# Designing a minibinder for a Hyalangium DUF3349 protein

The target is a DUF3349 domain-containing protein from Hyalangium.

Target sequence: MKLNISDSDPLKPVCEVLVRAFPNGVPESLYPALLSVLCEEMSFRAVARAIDVTFGIDYITVLNDAFGTQVRNIPPAAEVQTVRERLRQSGYEELPDE

Starting binder sequence: SKVPIPPEAREYYERLKVETDASKFHNTFVLFFDTLAAEGKLDEVIELTKALLSGEDGVKLSPEAQQIAEKFLAAAYKERAKQ

The predicted pose of the binder on its target:
């Protein structure tokens, strides 16, 4: 997967982590958990940008889905833990807090 | 007390005041939020969402719409804190 993002964009490091964690795209079963985990530290709009840039899922669609994980579509804990481990193994904890 | 509704978000806000379907309310709120946030108008998102929750202008949100609006209010505070 090739990122279309400026070298100076503060989201570039997290997008690189996402490519490493999900090189063939995020599985549908893990997608809500991924949004929920990222939203713990990132703003909803930043998450939507990162997912759009990385996986080509429309920004407004991702933003809607990300808000949905807080109300209507709360991901199961097991899926959240799977995503945390996948991100950690891909260097997520090493990203700057922006 | 009324906060002026930015023109670009007026139609979305007016829909939120009368929308009874939770899914449509959520989707409209996303557009309302993003439109204003993209222009740095998070203070307006916060104040207008508070107005919906307090029942200004006779607005009565369903219980689910109230929960949604409360989550968007929290999200607006989070977004503002990250600026």
């Amino acid at each position: 997967m090739k990122l279309n993002i400026s070298d100076s964009d503060p989201l570039k490091p997290v997008c690189e982590v996402l490519v490493r964690a999900f090189p063939n795209g995020v599985p549908e079963s893990l997608y809500p958990a991924l949004l929920s985990v990222l939203c713990e530290e990132m703003s909803f709009r930043a998450v939507a940008r990162a997912i759009d840039v990385t996986f080509g899922i429309d920004y407004i669609t991702v933003l809607n889905d990300a808000f949905g994980t807080q109300v209507r579509n709360i991901p199961p804990a097991a899926e959240v833990q799977t995503v945390r481990e996948r991100l950690r193994q891909s260097g997520y904890e090493e990203l700057p807090d922006e | 007390s009324k906060v002026p509704i930015p023109p670009e978000a007026r139609e979305y806000y007016e829909r939120l005041k009368v929308e009874t379907d939770a899914s449509k309310f959520h989707n409209t709120f996303v557009l309302f939020f993003d439109t204003l946030a993209a222009e740095g108008k998070l203070d307006e998102v916060i104040e207008l969402t508070k107005a919906l929750l307090s029942g200004e202008d006779g607005v009565k949100l369903s219980p689910e719409a109230q929960q949604i609006a409360e989550k968007f209010l929290a999200a607006a505070y989070k977004e503002r804190a990250k600026q």

All structures and outcomes here are computed predictions, not measurements.

## Round 1: A38→G/K78→I

Q: Could the binder changes A38→G/K78→I weaken the predicted interaction with the target?

A: Yes, they likely weaken it. In binder helix 4, K78 hydrogen-bonds to the backbone of target C39. Isoleucine's side chain cannot donate that bond and finds no lasting contact, while binder E79 also loses its hydrogen bond to target S43. Position 38, in helix 2, only grazes target R45 either way, though glycine may loosen the helix. The starting design remains the current lead.

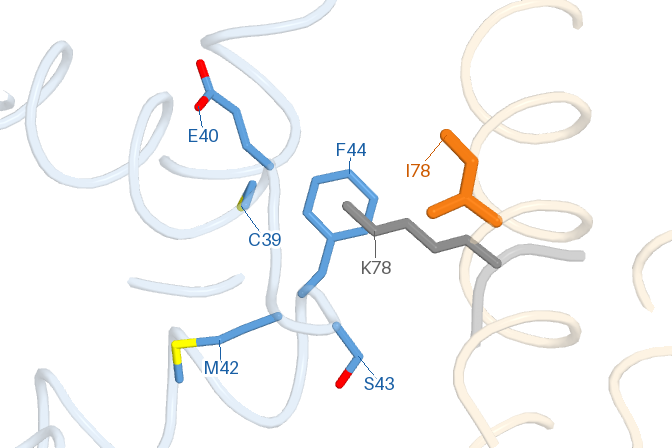
K78→I near target C39, M42 and S43, with the old side chain gray, the new one orange and target residues blue. In every panel, a dashed line is a polar contact in that particular model; the description keeps to bonds found in a majority of the models.

## Round 2: S23→D/H26→F

Q: Is it true that S23→D/H26→F would leave predicted binding unaffected?

A: No, binding is predicted to rise. Both changes sit in binder helix 2. D23 turns serine's hydrogen bond with target R72 into a salt bridge. Where H26 rests against target N64 and F67, F26 lies across F67, G68, V71 and R72. Charge pairing and broader nonpolar burial plausibly help, though their shares cannot be separated. Nearby packing also shifts, with binder F72 reaching target V71 and binder L31 leaving target I60. This variant becomes the current lead.

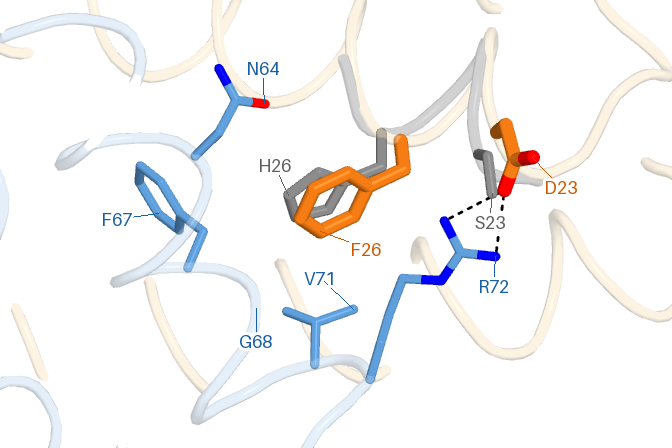
H26→F and S23→D beside target N64, F67, G68, V71 and R72.

## Round 3: A37→V/K82→T

Q: Compared with the current lead, does the A37→V/K82→T version have improved predicted binding?

A: No, predicted binding declines sharply. In binder helix 4, K82 hydrogen-bonds to the backbone of target C39 and M42 and lies against E41 and M42. The shorter threonine merely brushes target S43. In helix 2, V37 meets target R45 more fully than alanine does, but any benefit may be outweighed by losing lysine's reach. Neither change is kept.

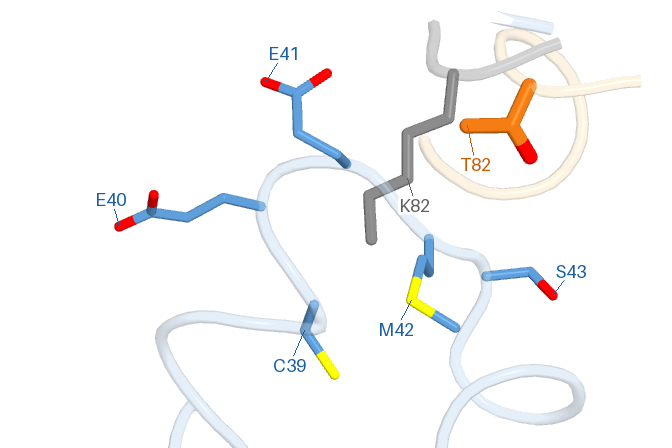
K82→T alongside target residues C39 through S43.

## Round 4: P6→S/V18→K

Q: Could P6→S/V18→K weaken the modelled interaction?

A: Unlikely; the pair is predicted to strengthen it. Binder position 6 lies in a loop and position 18 in helix 1, and neither has a lasting contact with the target before or after. Binder K78 even loses a hydrogen bond to target Q70, so the contacts do not explain the gain. Both changes join the current lead.

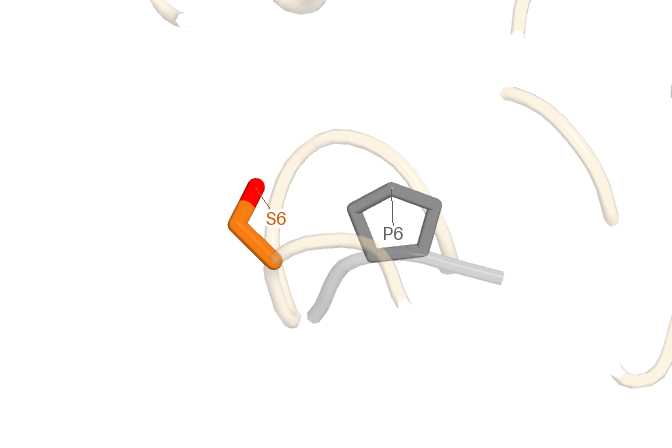
P6→S, with the old binder overlaid on the new pose and no target residue near enough to draw.

## Round 5: E79→I/K82→H

Q: Is it true that E79→I/K82→H would make no difference to computed binding?

A: No, computed binding drops steeply. In the current lead, these helix 4 residues hold the target's backbone: binder E79 bonds to target F44, and binder K82 to target C39 and M42. The variant cannot be placed reliably on the target, so its contacts are unknown. Isoleucine has no polar side chain and histidine is shorter than lysine, so those bonds may be hard to maintain. The current lead stands.

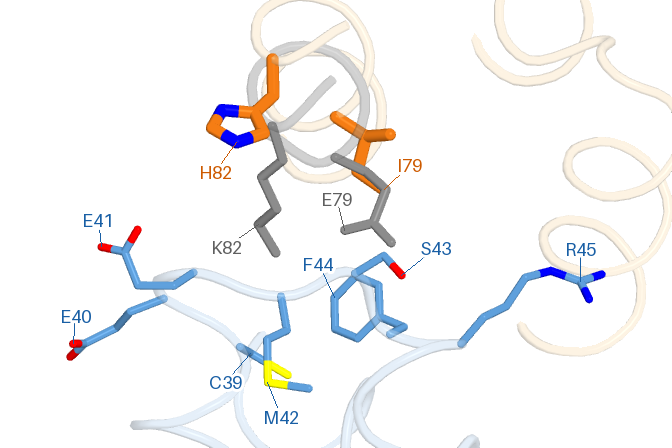
E79→I and K82→H with target residues C39 through R45.

## Round 6: F33→V/A38→N

Q: Does the F33→V/A38→N version improve on the current lead's predicted binding?

A: No, it is expected to bind far more weakly. In binder helix 2, V33 still touches target F67, as F33 does, and N38 gains packing and a hydrogen bond with target R45, which alanine only grazes. The contacts alone do not account for the loss. One inference is that a small valine covers target F67 less well than an aromatic ring. Both changes are discarded.

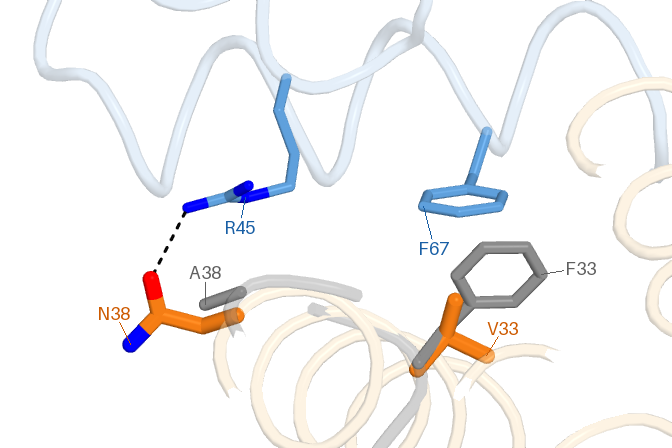
F33→V and A38→N with target F67 and R45.

## Round 7: D34→K/F72→D

Q: Could D34→K/F72→D weaken the predicted interaction?

A: Yes, a large loss is predicted, and the binder sits differently. D34, in binder helix 2, forms a salt bridge with target R45 and a hydrogen bond with target Y59. Lysine reverses the charge, probably repelling that arginine, and only skims target Q70. In helix 4, F72 covers target F67 and V71. D72 still meets F67 and pairs with target R72, but brings a charge to a nonpolar patch. The current lead is unchanged.

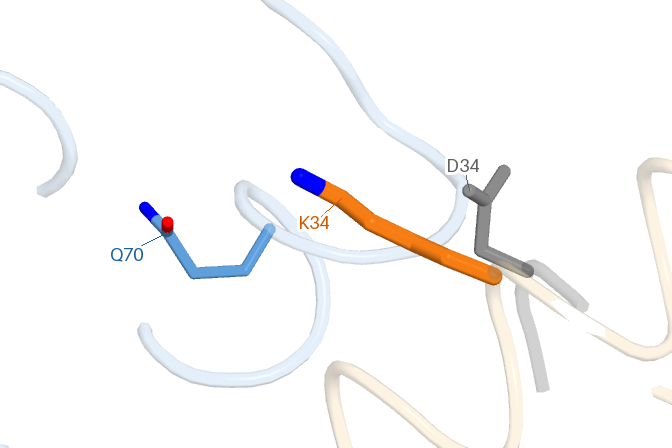
D34→K near target Q70, with the old binder overlaid on the new pose.

## Round 8: F26→H/A37→Q

Q: Is it true that F26→H/A37→Q would leave modelled binding as it is?

A: No, modelled binding falls a long way. Back at binder position 26, histidine touches target V71 and R72 but gives up phenylalanine's contacts with F67 and G68. Further along helix 2, Q37 settles against target R45. Together with round 2, this suggests that the patch prefers the less polar ring, although neither round tests position 26 alone. Neither change carries forward.

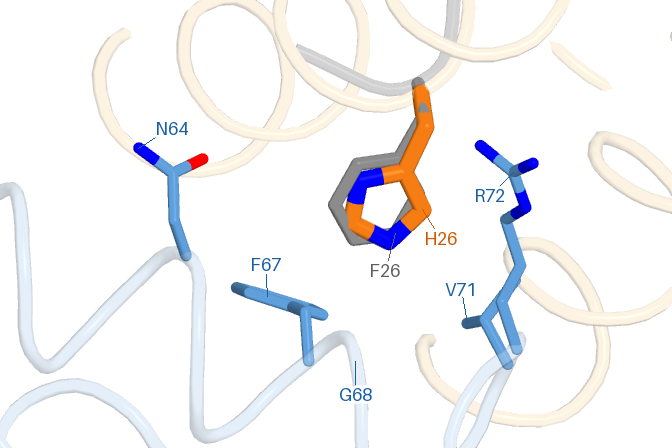
F26→H beside target N64, F67, G68, V71 and R72.

## Round 9: I68→L/K82→E

Q: Set against the current lead, is the I68→L/K82→E version expected to bind better?

A: No, expected binding declines. In binder helix 4, L68 keeps isoleucine's contact with target V71, though binder F72 loses its own. E82 lies against target S43 but lacks lysine's bonds to the backbone of C39 and M42. Backbone carbonyls need a hydrogen-bond donor, which a charged glutamate cannot supply, and this may contribute to the loss. The current lead stays.

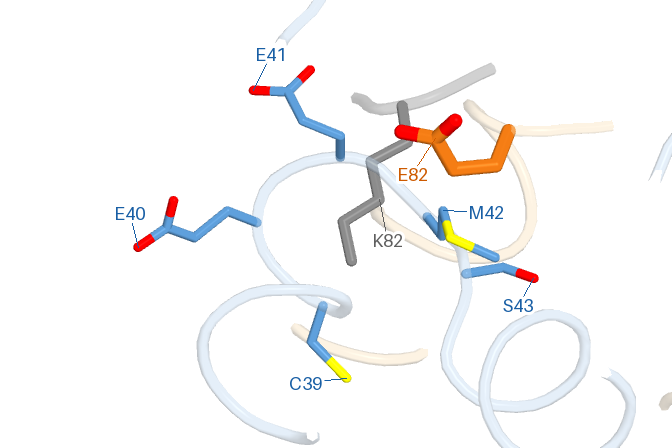
K82→E alongside target residues C39 through S43.

## Round 10: N27→S/A75→I

Q: Could N27→S/A75→I weaken the computed interaction?

A: Unlikely; it is expected to grow stronger. In binder helix 4, A75 reaches only target F44, whereas I75 spans F44, F67 and Q70. The larger nonpolar side chain plausibly fills space beside the target's aromatic rings. Position 27, in helix 2, makes only glancing contact with target N64 either way. Still, neighbouring binder F26 now reaches N64, so the serine may also contribute. This variant becomes the current lead.

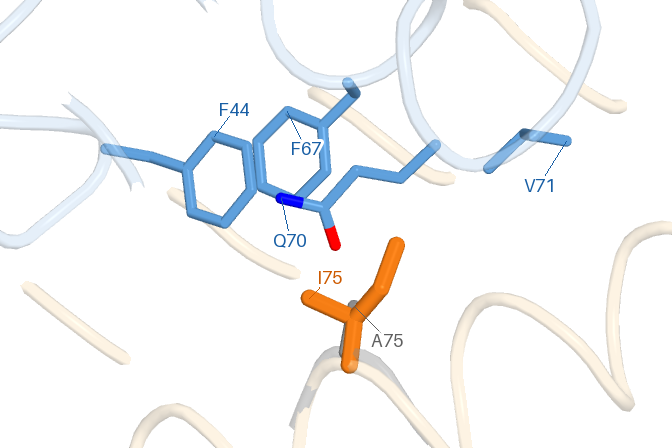
A75→I among target F44, F67, Q70 and V71.

## Round 11: A38→W/E79→S

Q: Is it true that predicted binding would be unaffected by A38→W/E79→S?

A: No, binding is predicted to drop. Binder E79 lies against target F44 and hydrogen-bonds to its backbone, while serine, probably too short, holds no stable contact. Nearby, binder K82 trades its backbone bond with target M42 for one with E40. In helix 2, W38 leans on target R45, but this apparently does not make up for the disturbance in helix 4. Both changes are set aside.

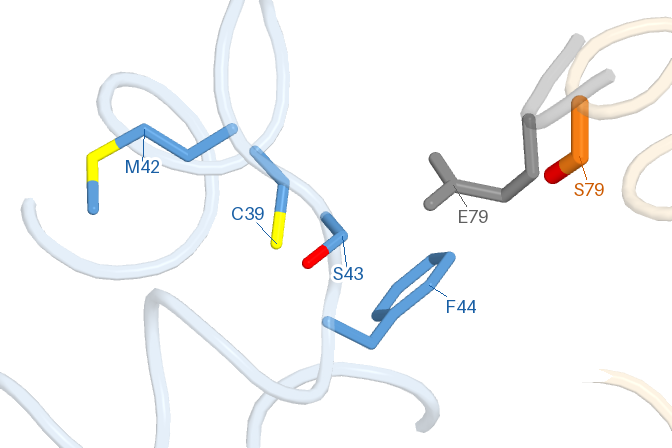
E79→S near target C39, M42, S43 and F44.

## Round 12: D34→I/A37→K

Q: Relative to the current lead, does D34→I/A37→K improve modelled binding?

A: No, modelled binding declines greatly. Binder I34 finds nonpolar contacts with target L63 and F67 but forfeits aspartate's salt bridge to R45 and hydrogen bond to Y59. Binder K37 loses alanine's light touch on target R45, perhaps through charge repulsion. Binder E79 and K82 also lose bonds to the target's backbone. As in round 7, the region around target R45 appears to need an acid at binder position 34. The current lead is retained.

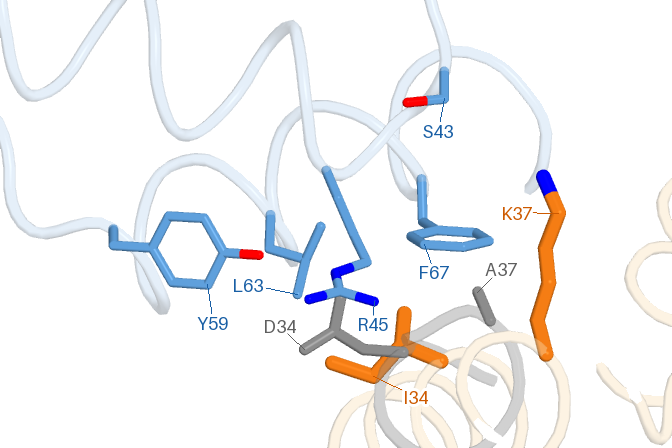
D34→I and A37→K with target R45, Y59, L63 and F67.

## Round 13: F33→M/I75→K

Q: Could F33→M/I75→K weaken the expected interaction?

A: Yes, it is predicted to become much weaker. In the current lead, binder F33 and I75 meet target F67 from helices 2 and 4, and I75 also touches target F44 and Q70. No dependable arrangement emerges for the variant, so its contacts cannot be read. Burying lysine's charge beside aromatic rings could be costly, as could trading a rigid ring for flexible methionine. Neither change is kept.

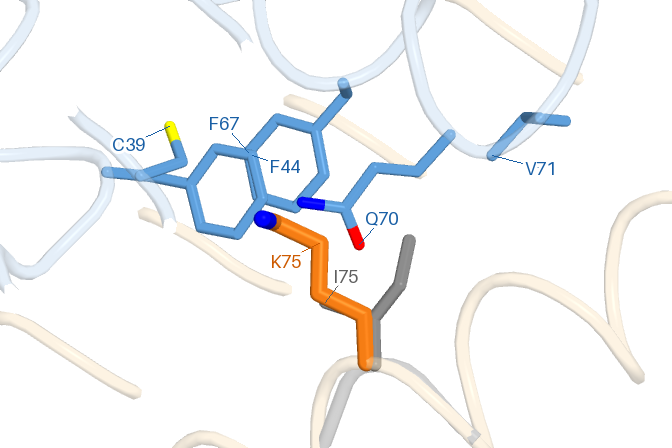
I75→K near target F44, F67 and Q70, with the variant overlaid on the earlier design's pose.

## Round 14: D23→Q/L31→Y

Q: Is it true that D23→Q/L31→Y would leave computed binding unaffected?

A: Yes, computed binding is essentially unaffected. In binder helix 2, Q23 replaces the salt bridge to target R72 with a hydrogen bond, and Y31 rests on target I60 as leucine does. The salt bridge therefore seems dispensable, unless the changes offset each other. The current lead keeps D23 and L31.

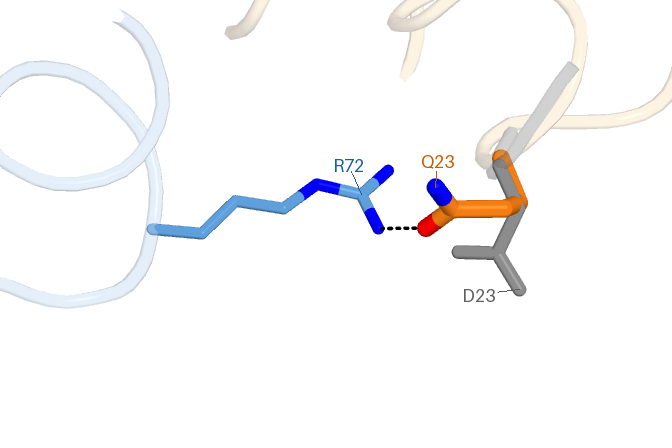
D23→Q beside target R72.

## Round 15: A38→D/E79→Q

Q: Compared with the current lead, is binding predicted to improve with A38→D/E79→Q?

A: No, it is predicted to decline steeply. Binder Q79 still touches target F44 but loses glutamate's hydrogen bond to its backbone, and binder K82 again shifts a bond from target M42 to E40. New salt bridges join binder D38 to target R45 and binder E64 to target R72. The original backbone bonds from helix 4 may matter more than these added charge pairs. The changes are dropped.

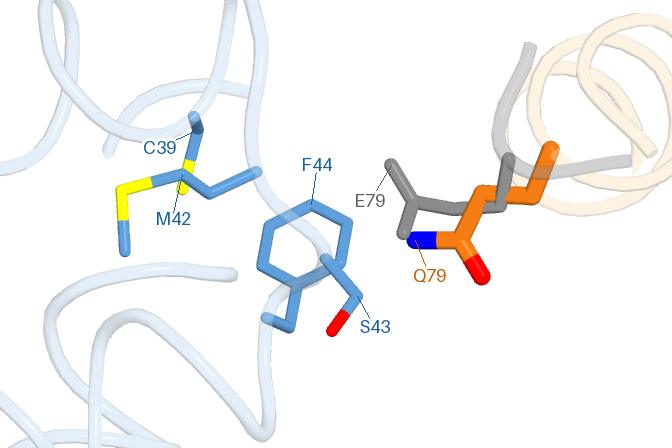
E79→Q near target C39, M42, S43 and F44.

## Round 16: F33→H/Y77→K

Q: Could F33→H/Y77→K weaken the modelled interaction?

A: Yes, it likely weakens it greatly. Binder H33 stays against target F67 but is more polar than phenylalanine. Position 77, in helix 4, has no persistent target contact either way, so any effect there is probably indirect. Elsewhere, binder F26 leaves target N64, binder I75 leaves target Q70, and binder E79 loses its bond to the backbone of target F44. This suggests a poorer fit along both helices. The current lead stands.

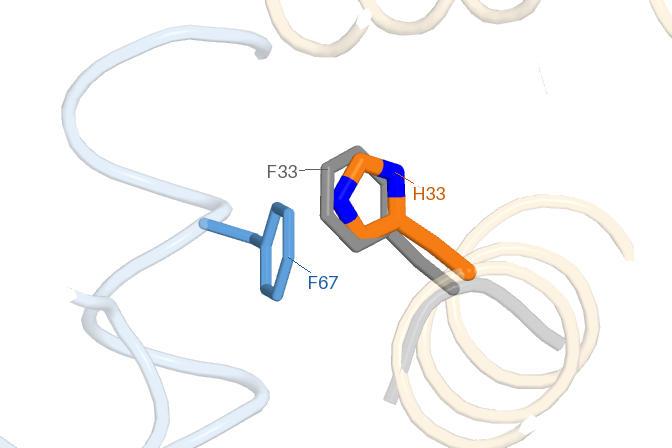
F33→H beside target F67.

## What this target wants from a binder

The best design comes from round 10 and carries P6→S/V18→K/S23→D/H26→F/N27→S/A75→I. It is predicted to bind far better than the start, and its interface is modelled with confidence.

Final binder sequence: SKVPISPEAREYYERLKKETDADKFFSTFVLFFDTLAAEGKLDEVIELTKALLSGEDGVKLSPEAQQIAEKFLAIAYKERAKQ

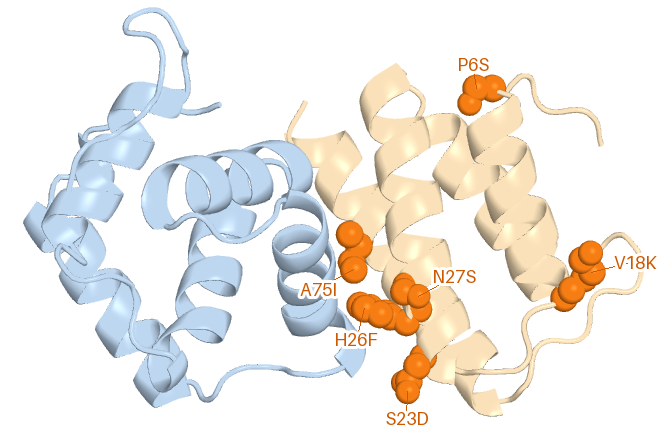
The whole final complex, with the target pale blue, the binder pale orange and side chains that differ from the start as orange spheres.

Binder helices 2 and 4 carry the interface. Because the changes come in pairs, preferences at single positions are inferences.

The predictions favor nonpolar cover over target F67 and its neighbours: phenylalanine at binder positions 26, 33 and 72 and isoleucine at 75, supported by V30 and I68. Around that core they favor well-placed polar groups. Binder D34 pairs with target R45 and Y59, binder E79 accepts a hydrogen bond from the backbone of target F44, and binder K82 offers a long donor to the backbone of target C39 and M42. Binder positions 23 and 31 appear more forgiving, accepting glutamine and tyrosine together.

The predictions disfavor charges within the nonpolar patch, smaller or more polar side chains at binder positions 26 and 33, and every tested replacement of binder D34, E79 or K82. Extra contact with target R45 from binder position 37 or 38 does not compensate for such losses in any variant tried.